Researcher: The target is a Bro-N domain-containing protein, with this sequence: MNIVAKSDLNFQGKAIVPVSGMSGIWLTSAEIANALQYKSAKSVTNLFNQNADEFTSGMTQVIESVTSGNYRKNVRVFSLRGAHLIAMFARTDVAKEFRRWVLDILDREMMHSPIAKQFTDEELISLCYQQLWMENSQKVCKELYPAMKQIRSELSGKLYDIANETRHMSERNKAVLIRETKHLDKSNFVVKRAQQMLAKLRGEEWIH
The starting minibinder is: DKEGKKLLKSLYKENKRLIKEIEKKTGDKKIAKQLTKVYKKLKDEAEKSEDIIFAIAIMSAVNIVFKALLKELN

Backbone model:
Amino acid sequence: MNIVAKSDLNFQGKAIVPVSGMSGIWLTSAEIANALQYKSAKSVTNLFNQNADEFTSGMTQVIESVTSGNYRKNVRVFSLRGAHLIAMFARTDVAKEFRRWVLDILDREMMHSPIAKQFTDEELISLCYQQLWMENSQKVCKELYPAMKQIRSELSGKLYDIANETRHMSERNKAVLIRETKHLDKSNFVVKRAQQMLAKLRGEEWIH
Amino acid sequence: DKEGKKLLKSLYKENKRLIKEIEKKTGDKKIAKQLTKVYKKLKDEAEKSEDIIFAIAIMSAVNIVFKALLKELN
Repeated sequence: MNIVAKSDLNFQGKAIVPVSGMSGIWLTSAEIANALQYKSAKSVTNLFNQNADEFTSGMTQVIESVTSGNYRKNVRVFSLRGAHLIAMFARTDVAKEFRRWVLDILDREMMHSPIAKQFTDEELISLCYQQLWMENSQKVCKELYPAMKQIRSELSGKLYDIANETRHMSERNKAVLIRETKHLDKSNFVVKRAQQMLAKLRGEEWIH
Repeated sequence: DKEGKKLLKSLYKENKRLIKEIEKKTGDKKIAKQLTKVYKKLKDEAEKSEDIIFAIAIMSAVNIVFKALLKELN
């Protein structure tokens, strides 16, 4: 869990305590109800149930929680985006302020984590070719290194560095490219031509 | 494509020629054997891929390293 403002999650004088052990900021129905000045978490649950079709899997989930009494139970939690949507349905002045507070936190999170990449499909394909060419170079350097070392070529150190020291970076970049190319438009001529390369990048056998 | 296949074929020829030149400059048949073994392994992998762009990239990388070695030996 990484809470950007673990000491500063405070809404109108109330400490807002995220669920521990989760990636990102997630709030229980009870925490949201308290922030919105409802007497019961049931009010938040009712708002969710009445509008459940508008919530995505990134907005809400059910987890097992350990209470102060060491009891374990299933509770519904909401991300900041989910909590914002609950407050949209609450329609009170407090809910307006809570939505603004949530948006301010989300804006801070975006400043620390640049999420949006605006590459065209063709640019992504170009990067994939570059990734495979780097892997080709690493492979060639790895295979040639023993011979270059035996003849004491000054190239041996460079071959070793390319084969081994750059591998960590290329493996990380490969994972990113596999993830970012899942939804390419296959009607695009460049994407269509690249299918064999993409299969190779993903470790798949190209069958047609 | 036809142009890619011509380029690949010329890269095969050039890399084999460069191994012979390395043998001459070093006077070392053991090194030539090692380079030939690595070259053949990489060539086989390139042909199995059935991807002409991949094959050209592999053989071009080999070509670059062999040329760099020859410059060092001069």

Modeller: All structures and changes in binding discussed here are computed, and none is confirmed by measurement.

Researcher: Would A57I, in the binder's third helix, be a gain or a loss for binding?

Modeller: A predicted loss, so the starting design remains the template, the best so far and the base for each new mutation. A57 rests against the target's W133. With the bulkier isoleucine, the binder cannot be placed reliably, so there are no trustworthy contacts to explain the result.

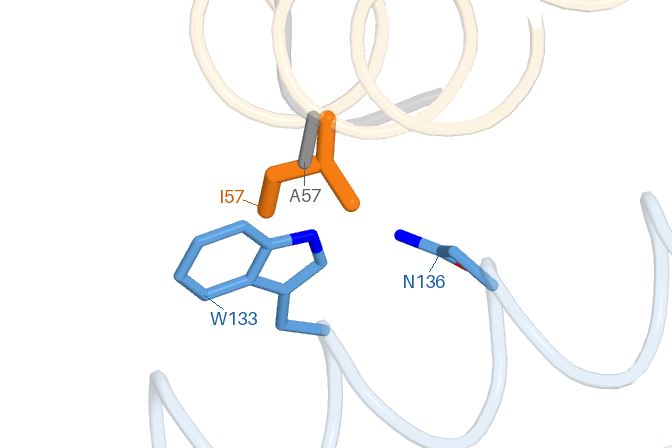
Binder mutation A57I is shown near target W133 and N136, with the old side chain gray, the new one orange and target residues blue. In every panel, a dashed line is a polar contact in that particular model; the description keeps to bonds found in a majority of the models.

Researcher: Does A61P, a turn further along, strengthen the binder's hold?

Modeller: Yes, predicted binding is far stronger, and A61P enters the template. Alanine meets only the target's V140, while proline lies against both S137 and V140. Proline often disrupts a helix, but here its compact ring may fill space that a methyl group leaves empty.

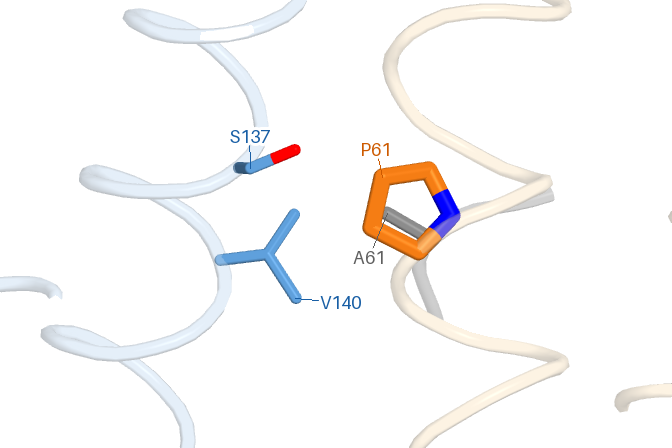
Binder mutation A61P is shown with target S137 and V140.

Researcher: Is L42I, in the second helix, harmful or helpful?

Modeller: Harmful, the prediction says, so leucine stays. L42 only grazes the target's K139, V140 and E143, whereas isoleucine settles against E143 and L144. Elsewhere, binder D51 gains a salt bridge to target K200, but binder S49 and I53 lose contacts with target Q196 and Y129, respectively. The closer local fit may come at the expense of that end of the interface.

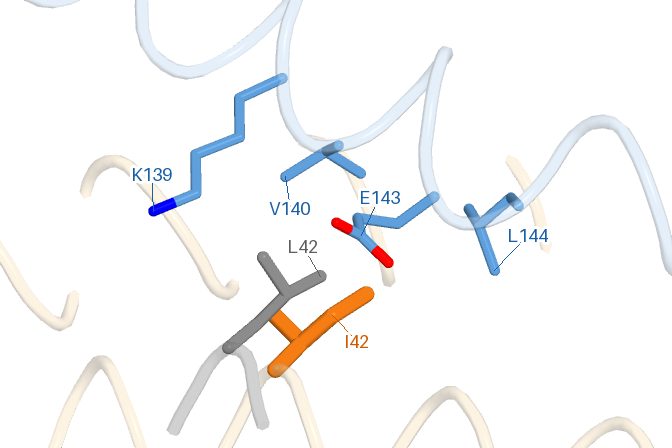
Binder mutation L42I is shown with target K139, V140, E143 and L144.

Researcher: Tell me whether K41I improves affinity.

Modeller: No, predicted affinity drops, and the template keeps lysine. K41, in the second helix, lies along the target's E143 and forms a salt bridge with it. Isoleucine does neither and merely brushes target K139. Losing the charge pair probably outweighs the polar contacts that appear elsewhere.

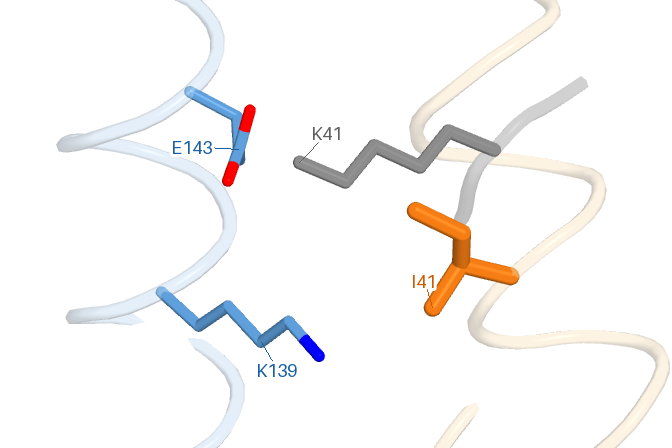
Binder mutation K41I is shown with target K139 and E143.

Researcher: Would I31M, earlier in that helix, be a gain or a loss?

Modeller: A large predicted loss, so I31 stays. Isoleucine sits against the target's Q150 and I151, and methionine keeps only I151. A stiff, branched side chain may suit this spot better than a flexible one, though the contact change alone hardly explains so large a drop.

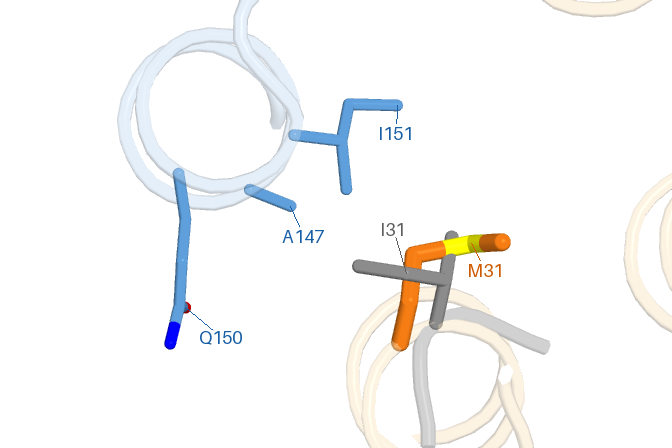
Binder mutation I31M is shown with target A147, Q150 and I151.

Researcher: Does L42V strengthen the hold on the target?

Modeller: No, modelled binding stays roughly where it was, and the template is unchanged. The smaller valine skims the target's V140 and gives up leucine's faint contacts with K139 and E143. Neither side chain engages this surface firmly, which may be why shortening it costs little.

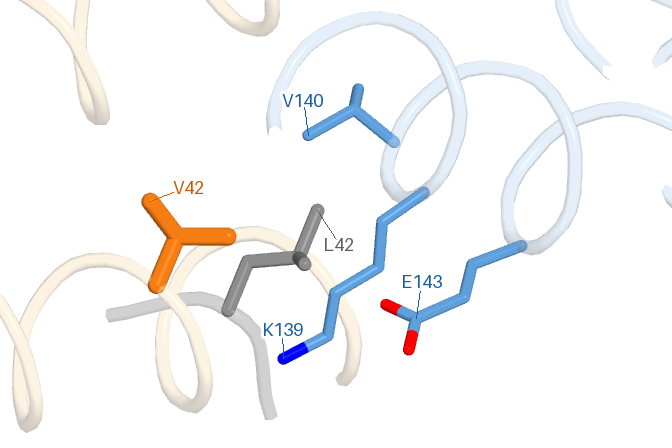
Binder mutation L42V is shown with target K139, V140 and E143.

Researcher: Is F54E, near the start of the third helix, harmful or helpful?

Modeller: Neither, by the prediction, so F54 stays. Its ring leans on the target's N136 and K200. Glutamate still lies against K200 but leaves N136. An acid beside a lysine might seem promising, yet no salt bridge forms between them in the model.

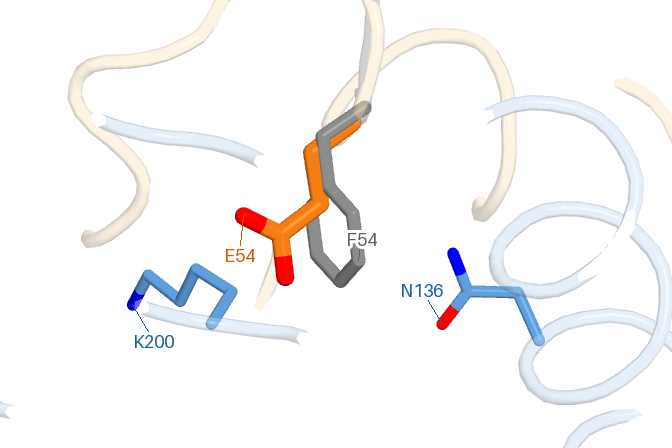
Binder mutation F54E is shown with target N136 and K200.

Researcher: Can you say whether I53E, next door, improves affinity?

Modeller: No, computed affinity is steady, and I53 is retained. Isoleucine nestles against the target's Y129 and W133, which glutamate hardly reaches. A charged group is a poor partner for those aromatic rings, but a new salt bridge between binder D51 and target K200 may compensate.

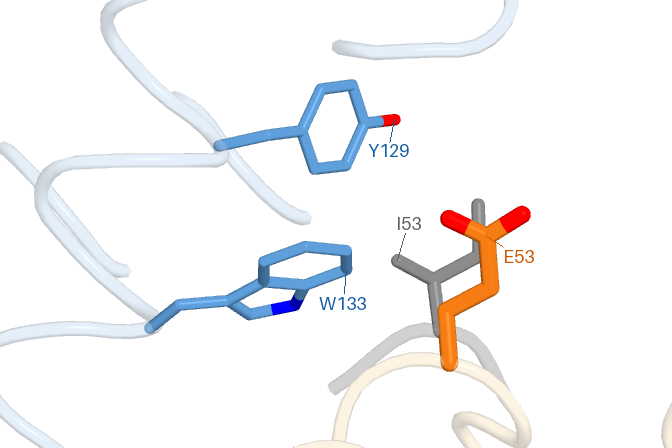
Binder mutation I53E is shown with target Y129 and W133.

Researcher: Would L42F be a gain or a loss?

Modeller: A predicted gain, and the template becomes L42F+A61P. Phenylalanine presses against the target's K139, V140 and E143, where leucine makes only glancing contact. Its broad ring plausibly covers the valine and the carbon stems of both charged residues, a span neither isoleucine nor valine achieves. Binder E45, E50 and D51 also gain polar contacts with target K200, Q196 and Y129, respectively. Those appear with L42V too, without benefit, so the ring is the likelier cause.

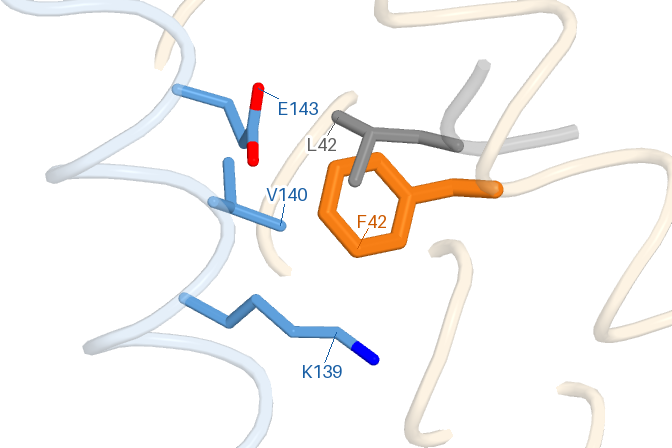
Binder mutation L42F is shown with target K139, V140 and E143.

Researcher: On this template, does A57I strengthen the binder's hold?

Modeller: Yes, it strengthens predicted binding, and the template becomes L42F+A57I+A61P. Here alanine touches the target's W133 and makes a backbone hydrogen bond to N136. Isoleucine gives up that bond but reaches both Y129 and W133, probably burying more aromatic surface. The same mutation is a predicted loss in the first round, so L42F, A61P or both may seat the binder in a way that accommodates it.

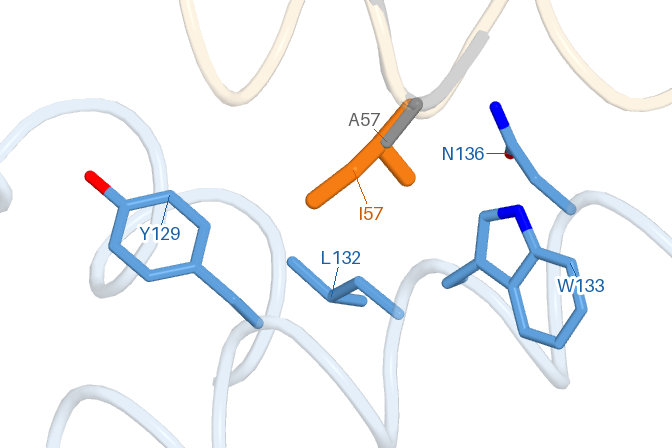
Binder mutation A57I is shown with target Y129, L132, W133 and N136.

Researcher: Is V62W, in the middle of the third helix, harmful or helpful?

Modeller: Very harmful in the prediction, so valine stays. V62 rests on the target's V140, and tryptophan extends to L144 as well. However, binder V38 and F66 both lose contact with that leucine, and binder E45 loses its salt bridge to target K139. The large indole seems to crowd out neighbours that already cover the patch.

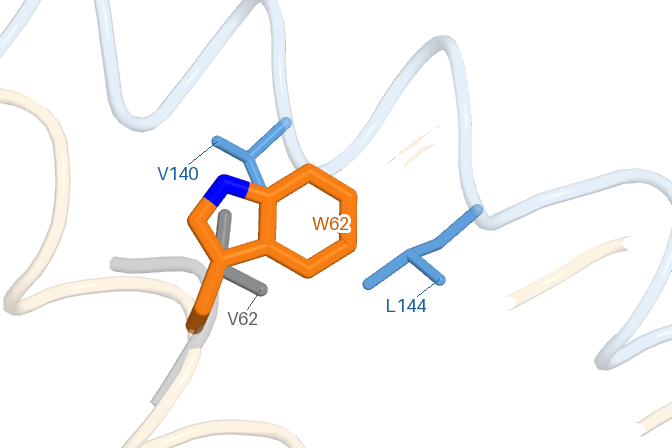
Binder mutation V62W is shown with target V140 and L144.

Researcher: Tell me whether F66M improves affinity.

Modeller: No, expected affinity holds steady, and the template keeps F66. Both side chains reach from the third helix to the target's L144. That suggests a sizeable hydrophobic group is enough here, with or without a ring.

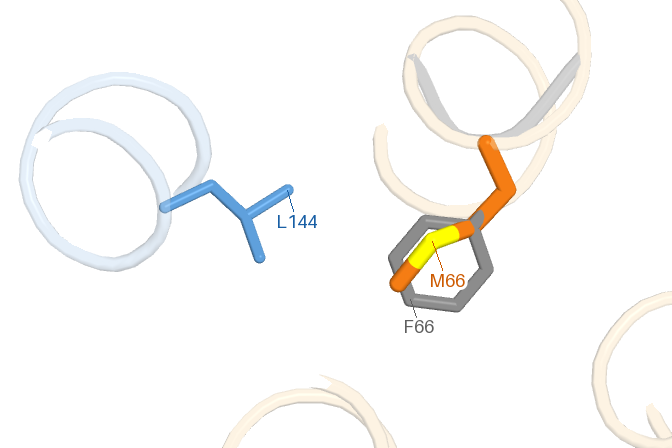
Binder mutation F66M is shown with target L144.

Researcher: Would P61A, restoring the starting residue, be a gain or a loss?

Modeller: A large predicted loss, so proline stays. Alanine keeps the target's V140 but lets go of S137. Further away, binder E45 loses its salt bridge to target K200, and binder E50 loses contacts with target Q196 and H208, although binder I53 and F54 gain some aromatic packing. Proline may therefore help position the whole binder as well as fill a local gap.

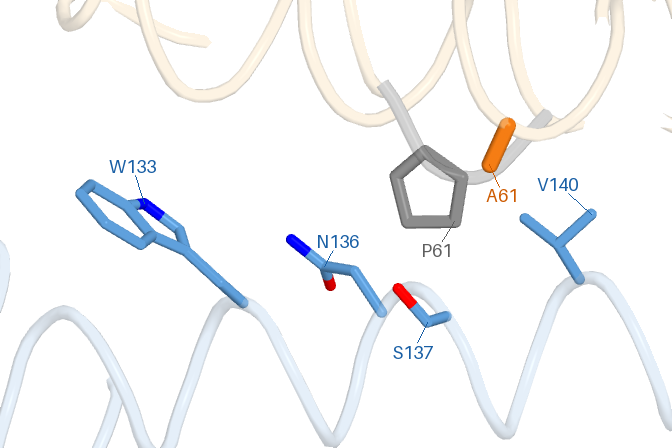
Binder mutation P61A is shown with target W133, N136, S137 and V140.

Researcher: Does L35K, in the second helix, strengthen the hold?

Modeller: No, modelled binding gets far weaker, and L35 is kept. Leucine and lysine alike make only light contact with the target's L144, A147 and M148, but a charge is probably costly beside that nonpolar patch. Other contacts shift too: binder P61 and V65 gain some, while binder V38, E45 and A68 lose theirs with target E143, K139 and L155, respectively.

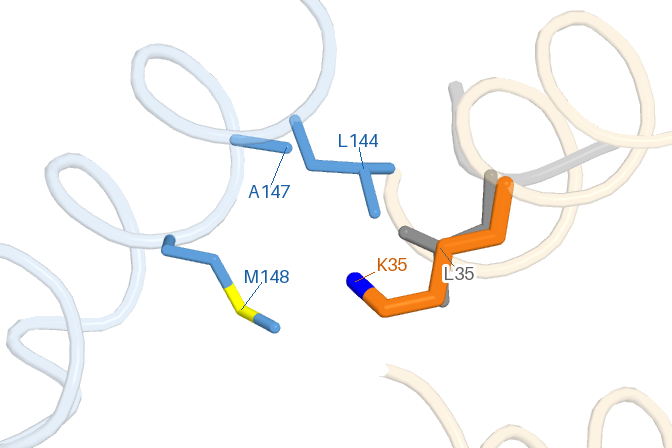
Binder mutation L35K is shown with target L144, A147 and M148.

Researcher: Is I64V, in the third helix, harmful or helpful?

Modeller: Neither, as computed, so the template stands. Isoleucine just brushes the target's W133, and the shorter valine has no consistent contact with the target. That marginal touch seems to contribute little.

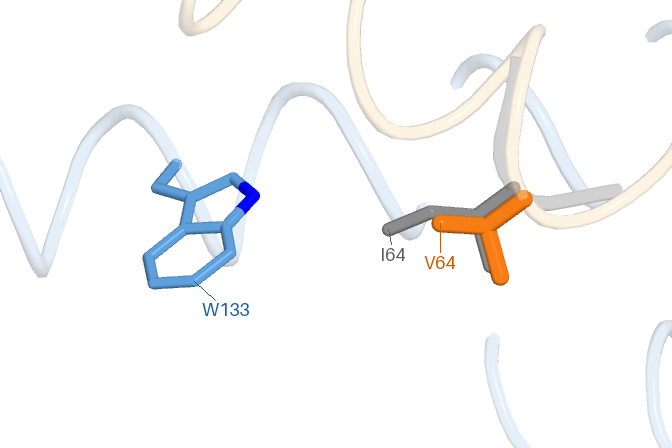
Binder mutation I64V is shown with target W133.

Researcher: Which design comes out best overall?

Modeller: L42F+A57I+A61P, which is predicted to bind far better than the start and has a confidently modelled interface. Its sequence is: DKEGKKLLKSLYKENKRLIKEIEKKTGDKKIAKQLTKVYKKFKDEAEKSEDIIFAIIIMSPVNIVFKALLKELN

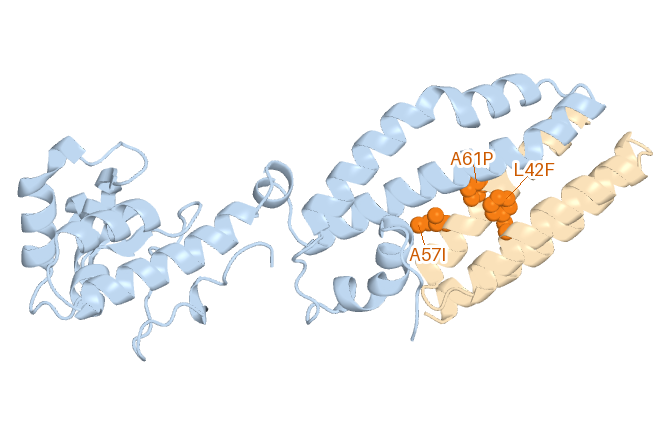
The whole final complex is shown with the target pale blue, the binder pale orange and the side chains of L42F+A57I+A61P as orange spheres.

Researcher: What does this target want from a binder?

Modeller: The predictions favor closely fitted hydrophobic side chains along the target's helical face. On the binder, that means proline at 61 against target S137 and V140, and phenylalanine at 42 across target K139, V140 and E143. With those in place, isoleucine at 57 suits target Y129 and W133. Binder I31 and L69 cover target I151, while binder V38, V65 and F66 gather around target L144.

Polar contacts border that core. A positive charge at binder position 41 is favored opposite target E143. The final model also pairs binder E45 with target K139 and K200, and has hydrogen bonds from binder Q34 and E72 to target Q150 and S153, though no round tests those directly. Binder positions 53, 54, 64 and 66 tolerate the mutations tried.

The predictions argue against a lysine at 35, tryptophan's bulk at 62, methionine at 31, isoleucine at 41 or 42, and alanine at 61. They also suggest judging each side chain in its context, since the same mutation can help one template and harm another.